A nanobody against a metal-sulfur cluster assembly factor

The surface this nanobody covered on its target, a metal-sulfur cluster assembly factor from Chloroflexota, was made up of a loop bearing proline and phenylalanine, the helix after it, and a nearby strand with its trailing loop. All structures and effects described here came from computer prediction, and none was confirmed by experiment.

Target sequence: MVASKEDELMESLRSVIDPEIGLNVVELGLIRSTELDEENDTANITMILTTPFCPYGPQLIGQVREAGSQVMSGGVTVEIGTELWDPSMMEEGAGGDWGLF

Starting nanobody: QVQLVESGGGLVQAGGSLRLSCAVSGRGYRILFLGWFRQAPGKEREFVATINAGDDRTLYADSVKGRFTISRDTAKNMVFLQMNSLKIEDTALYYCAVEAVDLDSDAPYGGLGIYWGQGTQVTVSS

Backbone model:
Amino acid sequence: MVASKEDELMESLRSVIDPEIGLNVVELGLIRSTELDEENDTANITMILTTPFCPYGPQLIGQVREAGSQVMSGGVTVEIGTELWDPSMMEEGAGGDWGLF
Amino acid sequence: QVQLVESGGGLVQAGGSLRLSCAVSGRGYRILFLGWFRQAPGKEREFVATINAGDDRTLYADSVKGRFTISRDTAKNMVFLQMNSLKIEDTALYYCAVEAVDLDSDAPYGGLGIYWGQGTQVTVSS
């Protein structure tokens, strides 16, 4: 099957695990947007963290950048949004037992 | 560089009120969250309250809900913590904090950082 570049990007980002919750950043709904530049093979990724003042924020950003750059040969930039995370942002089914919190 | 200066701490009797202030200065940063943390002797620093710099939504620790109010003055880059109905258990060193992105950083983490003040002591007596 031929996946779009955006689909490939999102699949790569699933490799990045939030160490506080143990789920990946995509299934948690932390990736809020991706804006691809096809001419330069780059992307601008907007992400959030599950809590304000998250001590793992810089580490997660770096991992998202690295995972995204495996797909985008021109590299990626990561911007941090200010949306407050809510469990309803998770992908359908991702928060099985976790969704009870 | 971001600089945070707290003021307003002091000694107050249980049931009383106190207002903490924090002046935030520095250029070249995009502030995401402003907040207050506290640390009692022998305990870990704990979250108290935060305000979202973009839309002013607030979040509070359960232990202070209904008693503490965070607010800010965006024109003066000030954040405040109004503390009412103070309890002996509220005694702690209170820290102002901001989470911000350094716009001039080429760090691999996009310049995200947490910046802390030096703290202001709040002591609640019987």

Numbering runs sequentially along each chain, without an antibody numbering scheme. Every change was made to the nanobody, and each variant was built on and compared with the running best, initially the starting design.

The first variant was L34I, in CDR1, where the leucine only grazed target F53. Predicted affinity was about the same. Isoleucine made equally faint contact, so rearranging this greasy side chain seemed to matter little.

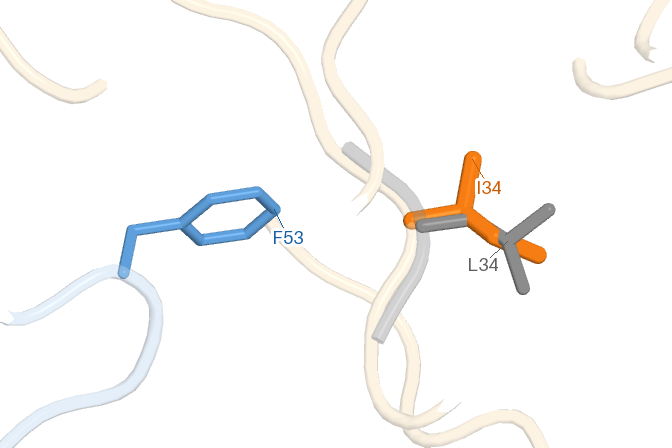
Close-up of L34I beside target F53, with the old side chain gray, the new one orange and target residues blue. Only one of the repeated predictions is pictured each time, with dashes for its possible hydrogen bonds; the description keeps to bonds found in a majority of the models.

G35L in CDR1 came together with G110F in CDR3. G35 had brushed target F53, and G110 had brushed target I61 and R65. The pair was computed to be strongly unfavorable, and the model could not place the nanobody with confidence. Either glycine may have lacked room for a large side chain.

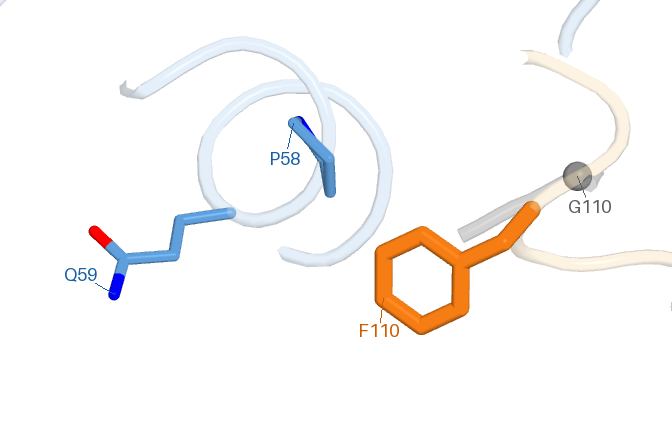
G110F is shown with target P58 and Q59.

Another variant combined D104Y and Y109D in CDR3. D104 had no consistent contact, while Y109 lay against P58, Q59 and G62 of the target helix. This design was more likely to bind, by the model, and became the running best, carrying both changes forward. Y104 made no lasting contact either, and D109 kept only target P58. The contacts did not explain the gain, and neither change could be credited alone.

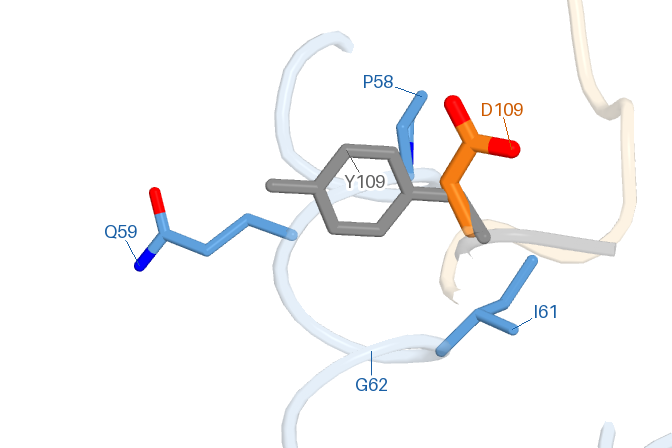
Y109D is shown with target P58, Q59, I61 and G62.

E99L replaced a CDR3 glutamate that rested on target F53 and hydrogen-bonded to its backbone. The change was computed to be neutral. Leucine kept the packing without the bond. Elsewhere, nanobody A107 gained a backbone hydrogen bond to target R65 and L112 reached target I80, while T50 lost target P52. These gains and losses may have balanced out.

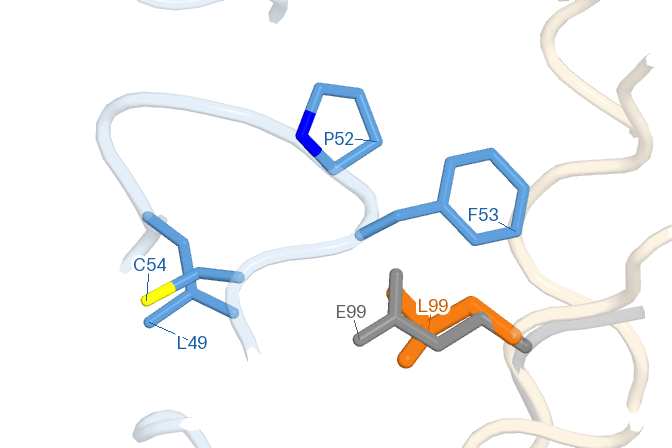
E99L is shown with target L49, P52, F53 and C54.

D106T changed a CDR3 residue with no regular partner on the target. It was expected neither to help nor to hurt. Threonine also stayed out of the interface, which probably explained the indifference.

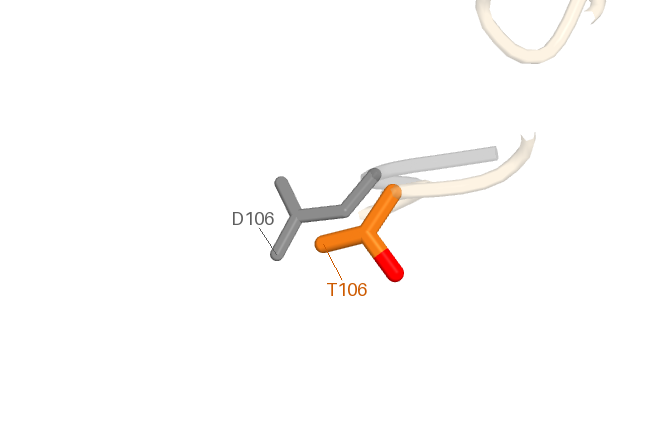
D106T is shown, with no target residue near enough to draw.

L32F altered the CDR1 leucine lying against target I80 and T82. Predicted affinity was far lower. Phenylalanine touched the same residues, but its nanobody neighbor F33 lost target T82, while nanobody R57 picked up target L84. The broad, rigid ring may have disturbed how CDR1 sat on the target.

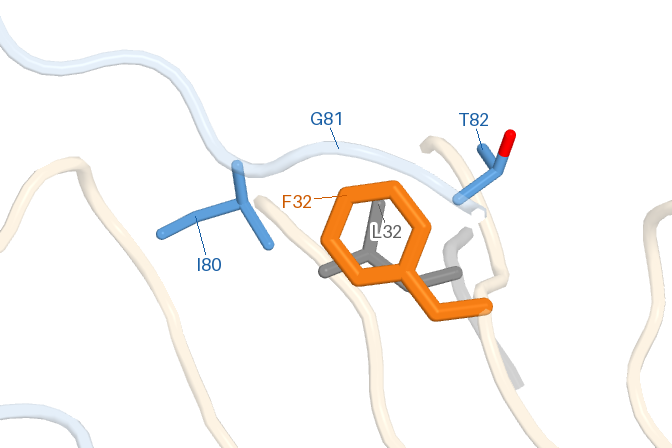
L32F is shown with target I80, G81 and T82.

L32F was then paired with L59V in CDR2, changing the leucine on target I80 and T82 and another on target P52. The pair was expected to hurt badly, and no reliable binding arrangement emerged. L32F had already been costly alone, so the part played by the shorter valine was unclear.

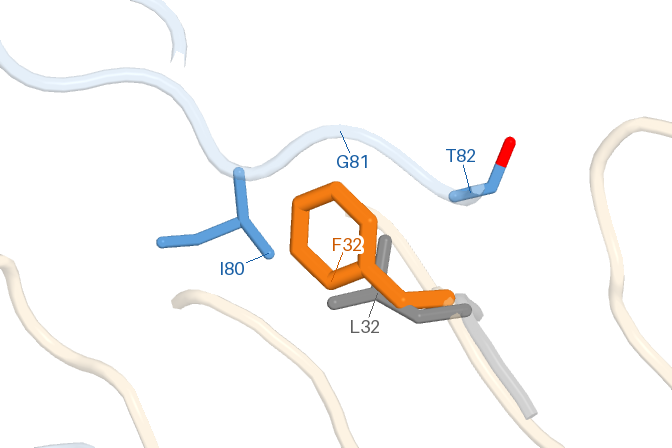
L32F is shown with target I80, G81 and T82.

P108D replaced a CDR3 proline whose backbone hydrogen-bonded to target R65. By the model, binding was about as likely as before. The aspartate formed a salt bridge with R65, and nanobody A107 gained a backbone bond to it. Charge pairs at a protein surface compete with water, which may be why this one added nothing.

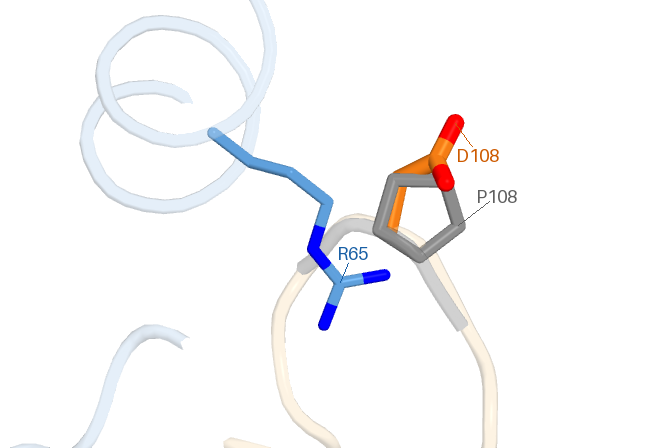
P108D is shown with target R65.

The next variant joined L34V with L112T. L34 lightly touched target F53, whereas L112 in CDR3 nestled against G57, P58 and I61 of the target helix. The result was computed to be very unfavorable, with no dependable placement of the nanobody. A small, polar threonine may have covered that nonpolar patch poorly, though the valine could also have contributed.

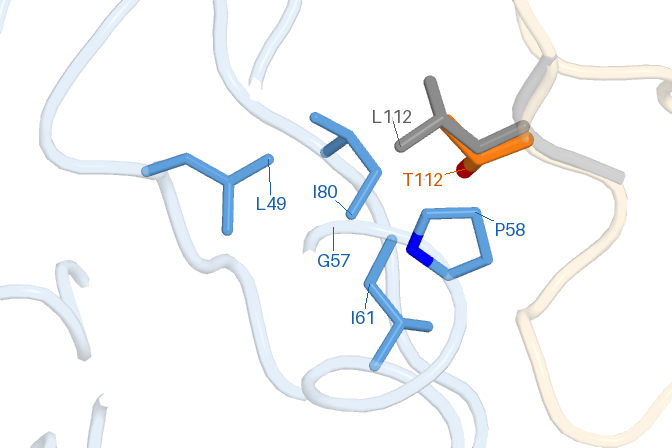
L112T is shown with target L49, G57, P58, I61 and I80.

F33L changed the CDR1 ring that spanned target P52, F53, T82 and L84. The nanobody became much less likely to bind, by the model. Leucine held P52 and F53 but no longer reached T82 or L84, and nanobody L32 lost target T82 too. The aromatic ring was apparently needed to bridge the two target loops.

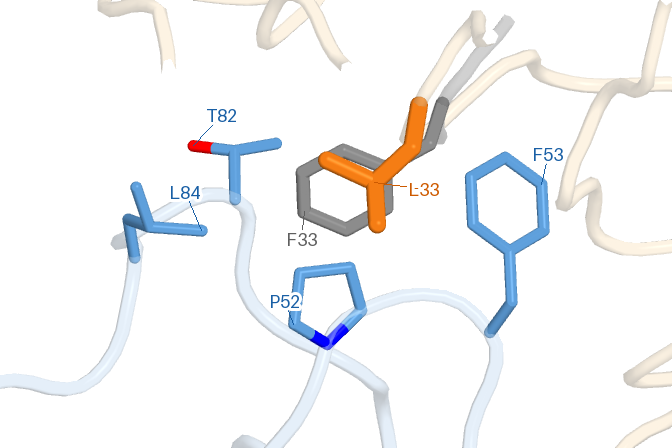
F33L is shown with target P52, F53, T82 and L84.

A97D and L112F were made together in CDR3, where A97 sat against target F53 and L112 against target G57, P58 and I61. Predicted affinity was lower. D97 still touched F53, and F112 extended its reach to target L49 and I80. Burying a charge against an aromatic ring, or crowding the helix, could have outweighed the added contact.

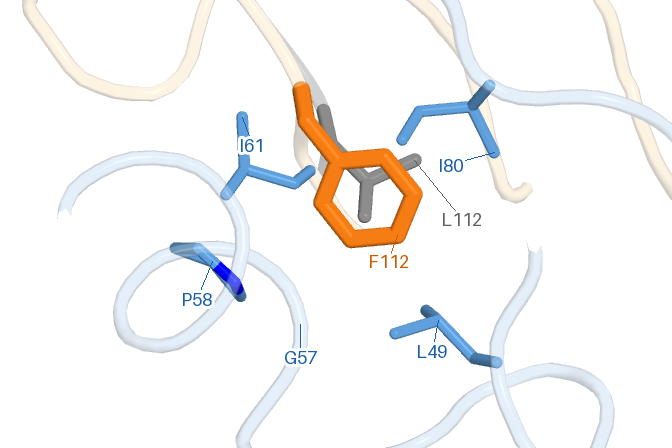
L112F is shown with target L49, G57, P58, I61 and I80.

L32R arrived with D109E. L32 had rested on target I80 and T82, and D109 on target P58. Together they were computed to make little difference. Both new residues kept those contacts, and R32 added a hydrogen bond to the backbone of target G81. Nanobody F33 again lost target T82, so that loss alone seemed insufficient to explain L32F. Arginine's flexible chain may have fitted where a rigid ring sat poorly.

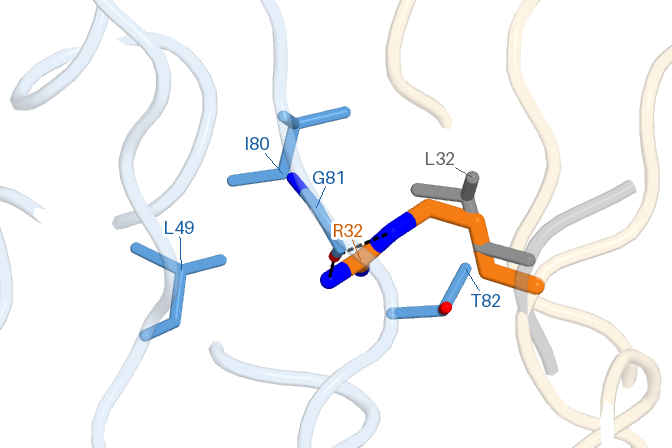
L32R is shown with target L49, I80, G81 and T82.

G35Y put a tyrosine at the CDR1 glycine that skimmed target F53. It was expected to hurt severely, and the model found no convincing position for the nanobody. Along with the earlier variant containing G35L, this suggested that bulk here fills space needed by the target's phenylalanine.

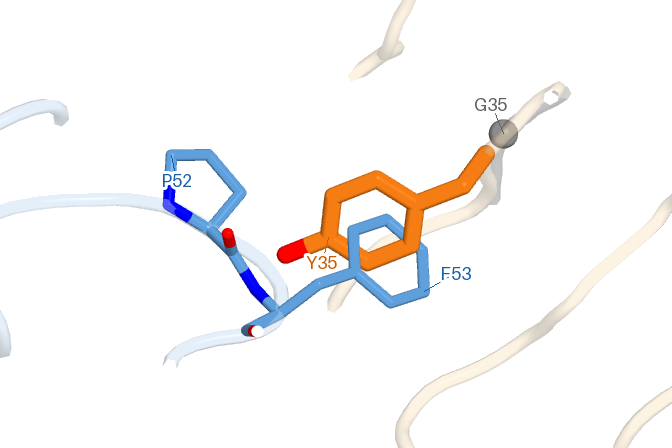
G35Y is laid onto the earlier design's pose, with target P52 and F53.

L34I was tried again, now in the design carrying Y104 and D109, where L34 still just brushed target F53. Predicted affinity held steady. Isoleucine remained on the fringe of the interface, and a new backbone bond from nanobody A107 to target R65 brought no evident benefit.

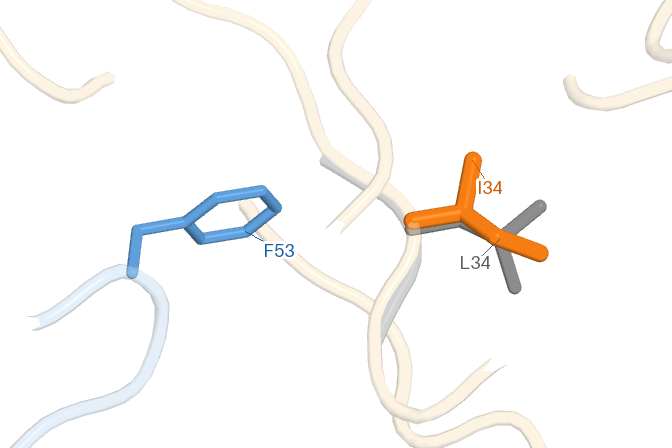
L34I is shown with target F53.

N52I and T58N were combined in CDR2. N52 lay against target T82 and hydrogen-bonded to it, including its backbone, while T58 had no stable contact. The pair was computed to be roughly neutral. I52 gave up those bonds and leaned on target L84, and N58 stayed clear. Nanobody L32 and F33 lost target T82, and F33 also lost L84. The new greasy contact may have compensated, though the contacts did not fully explain this tolerance.

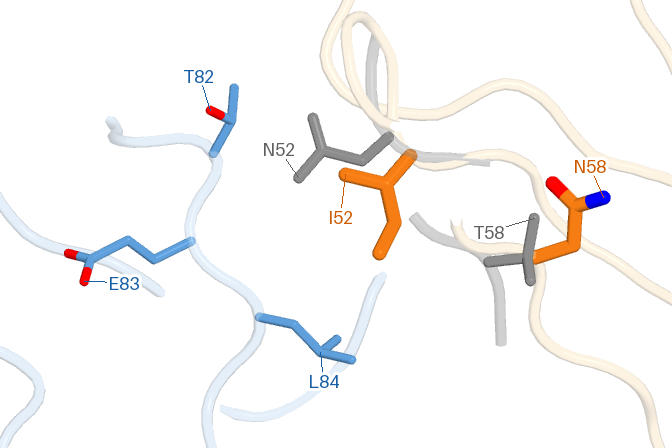
N52I and T58N are shown with target T82, E83 and L84.

T58E placed a negative charge at that same noncontacting CDR2 threonine. Binding was no more or less likely, by the model. Glutamate found no partner either, consistent with a position away from the interface.

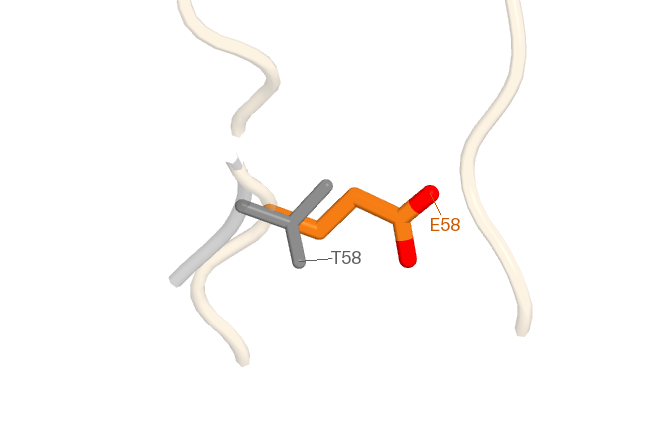
T58E is shown, with no target residue near enough to draw.

N52I was also paired with L112R, replacing the asparagine bonded to target T82 and the leucine on target G57, P58 and I61. Predicted affinity dropped sharply, and the arrangement of the complex became uncertain. Since N52I had been tolerated in another pairing, the likelier cause was a long, charged arginine on the nonpolar helix patch.

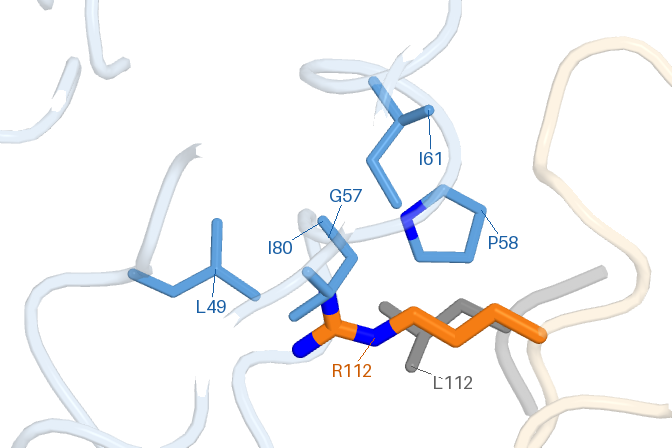
L112R is laid onto the earlier design's pose, with target L49, G57, P58, I61 and I80.

G54D added a side chain to a CDR2 glycine that made only slight contact with target T82. It was expected to help greatly, and the variant became the running best. The aspartate settled against T82 and hydrogen-bonded to it, a natural match for threonine's hydroxyl. Nanobody A107 also bonded to target R65, but that had happened in neutral variants too, so the T82 contact was the more plausible reason.

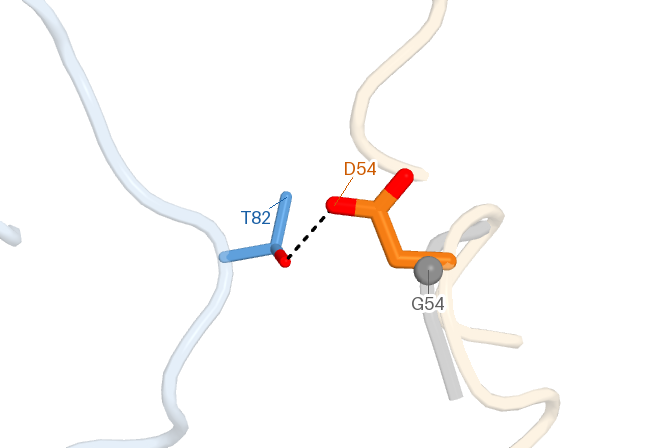
G54D is shown with target T82.

The best design overall carried G54D, D104Y and Y109D. Its predicted affinity was far higher than that of the start, and its interface was modelled with confidence.

Final nanobody: QVQLVESGGGLVQAGGSLRLSCAVSGRGYRILFLGWFRQAPGKEREFVATINADDDRTLYADSVKGRFTISRDTAKNMVFLQMNSLKIEDTALYYCAVEAVDLYSDAPDGGLGIYWGQGTQVTVSS

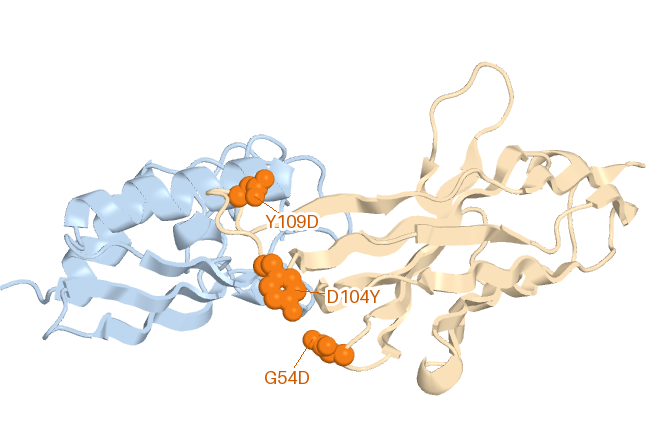
The whole final complex is shown with the target pale blue, the nanobody pale orange and the side chains that differ from the start as orange spheres.

For this target, the predictions favored a mostly nonpolar cradle around P52 and F53, formed by nanobody F33, F37, T50, L59, A97, E99 and I114. Within it, they favored an aromatic ring at 33, reaching across to target T82 and L84, and glycine at 35. Leucine suited position 32 on target I80 and T82, and position 112 on target G57, P58 and I61, although 112 was only ever changed alongside another position. The clearest single gain came from a short hydrogen-bond acceptor, aspartate at 54, facing target T82. Y104 and D109 were favored as a pair.

The predictions argued against bulk at 35, a ring at 32 and shrinking F33 to leucine. Less certainly, they disfavored a charge at 97 and polar or larger residues at 112. Modest changes at 34, 58, 99, 106 and 108 were tolerated, but none raised predicted affinity, even one that added a salt bridge to target R65.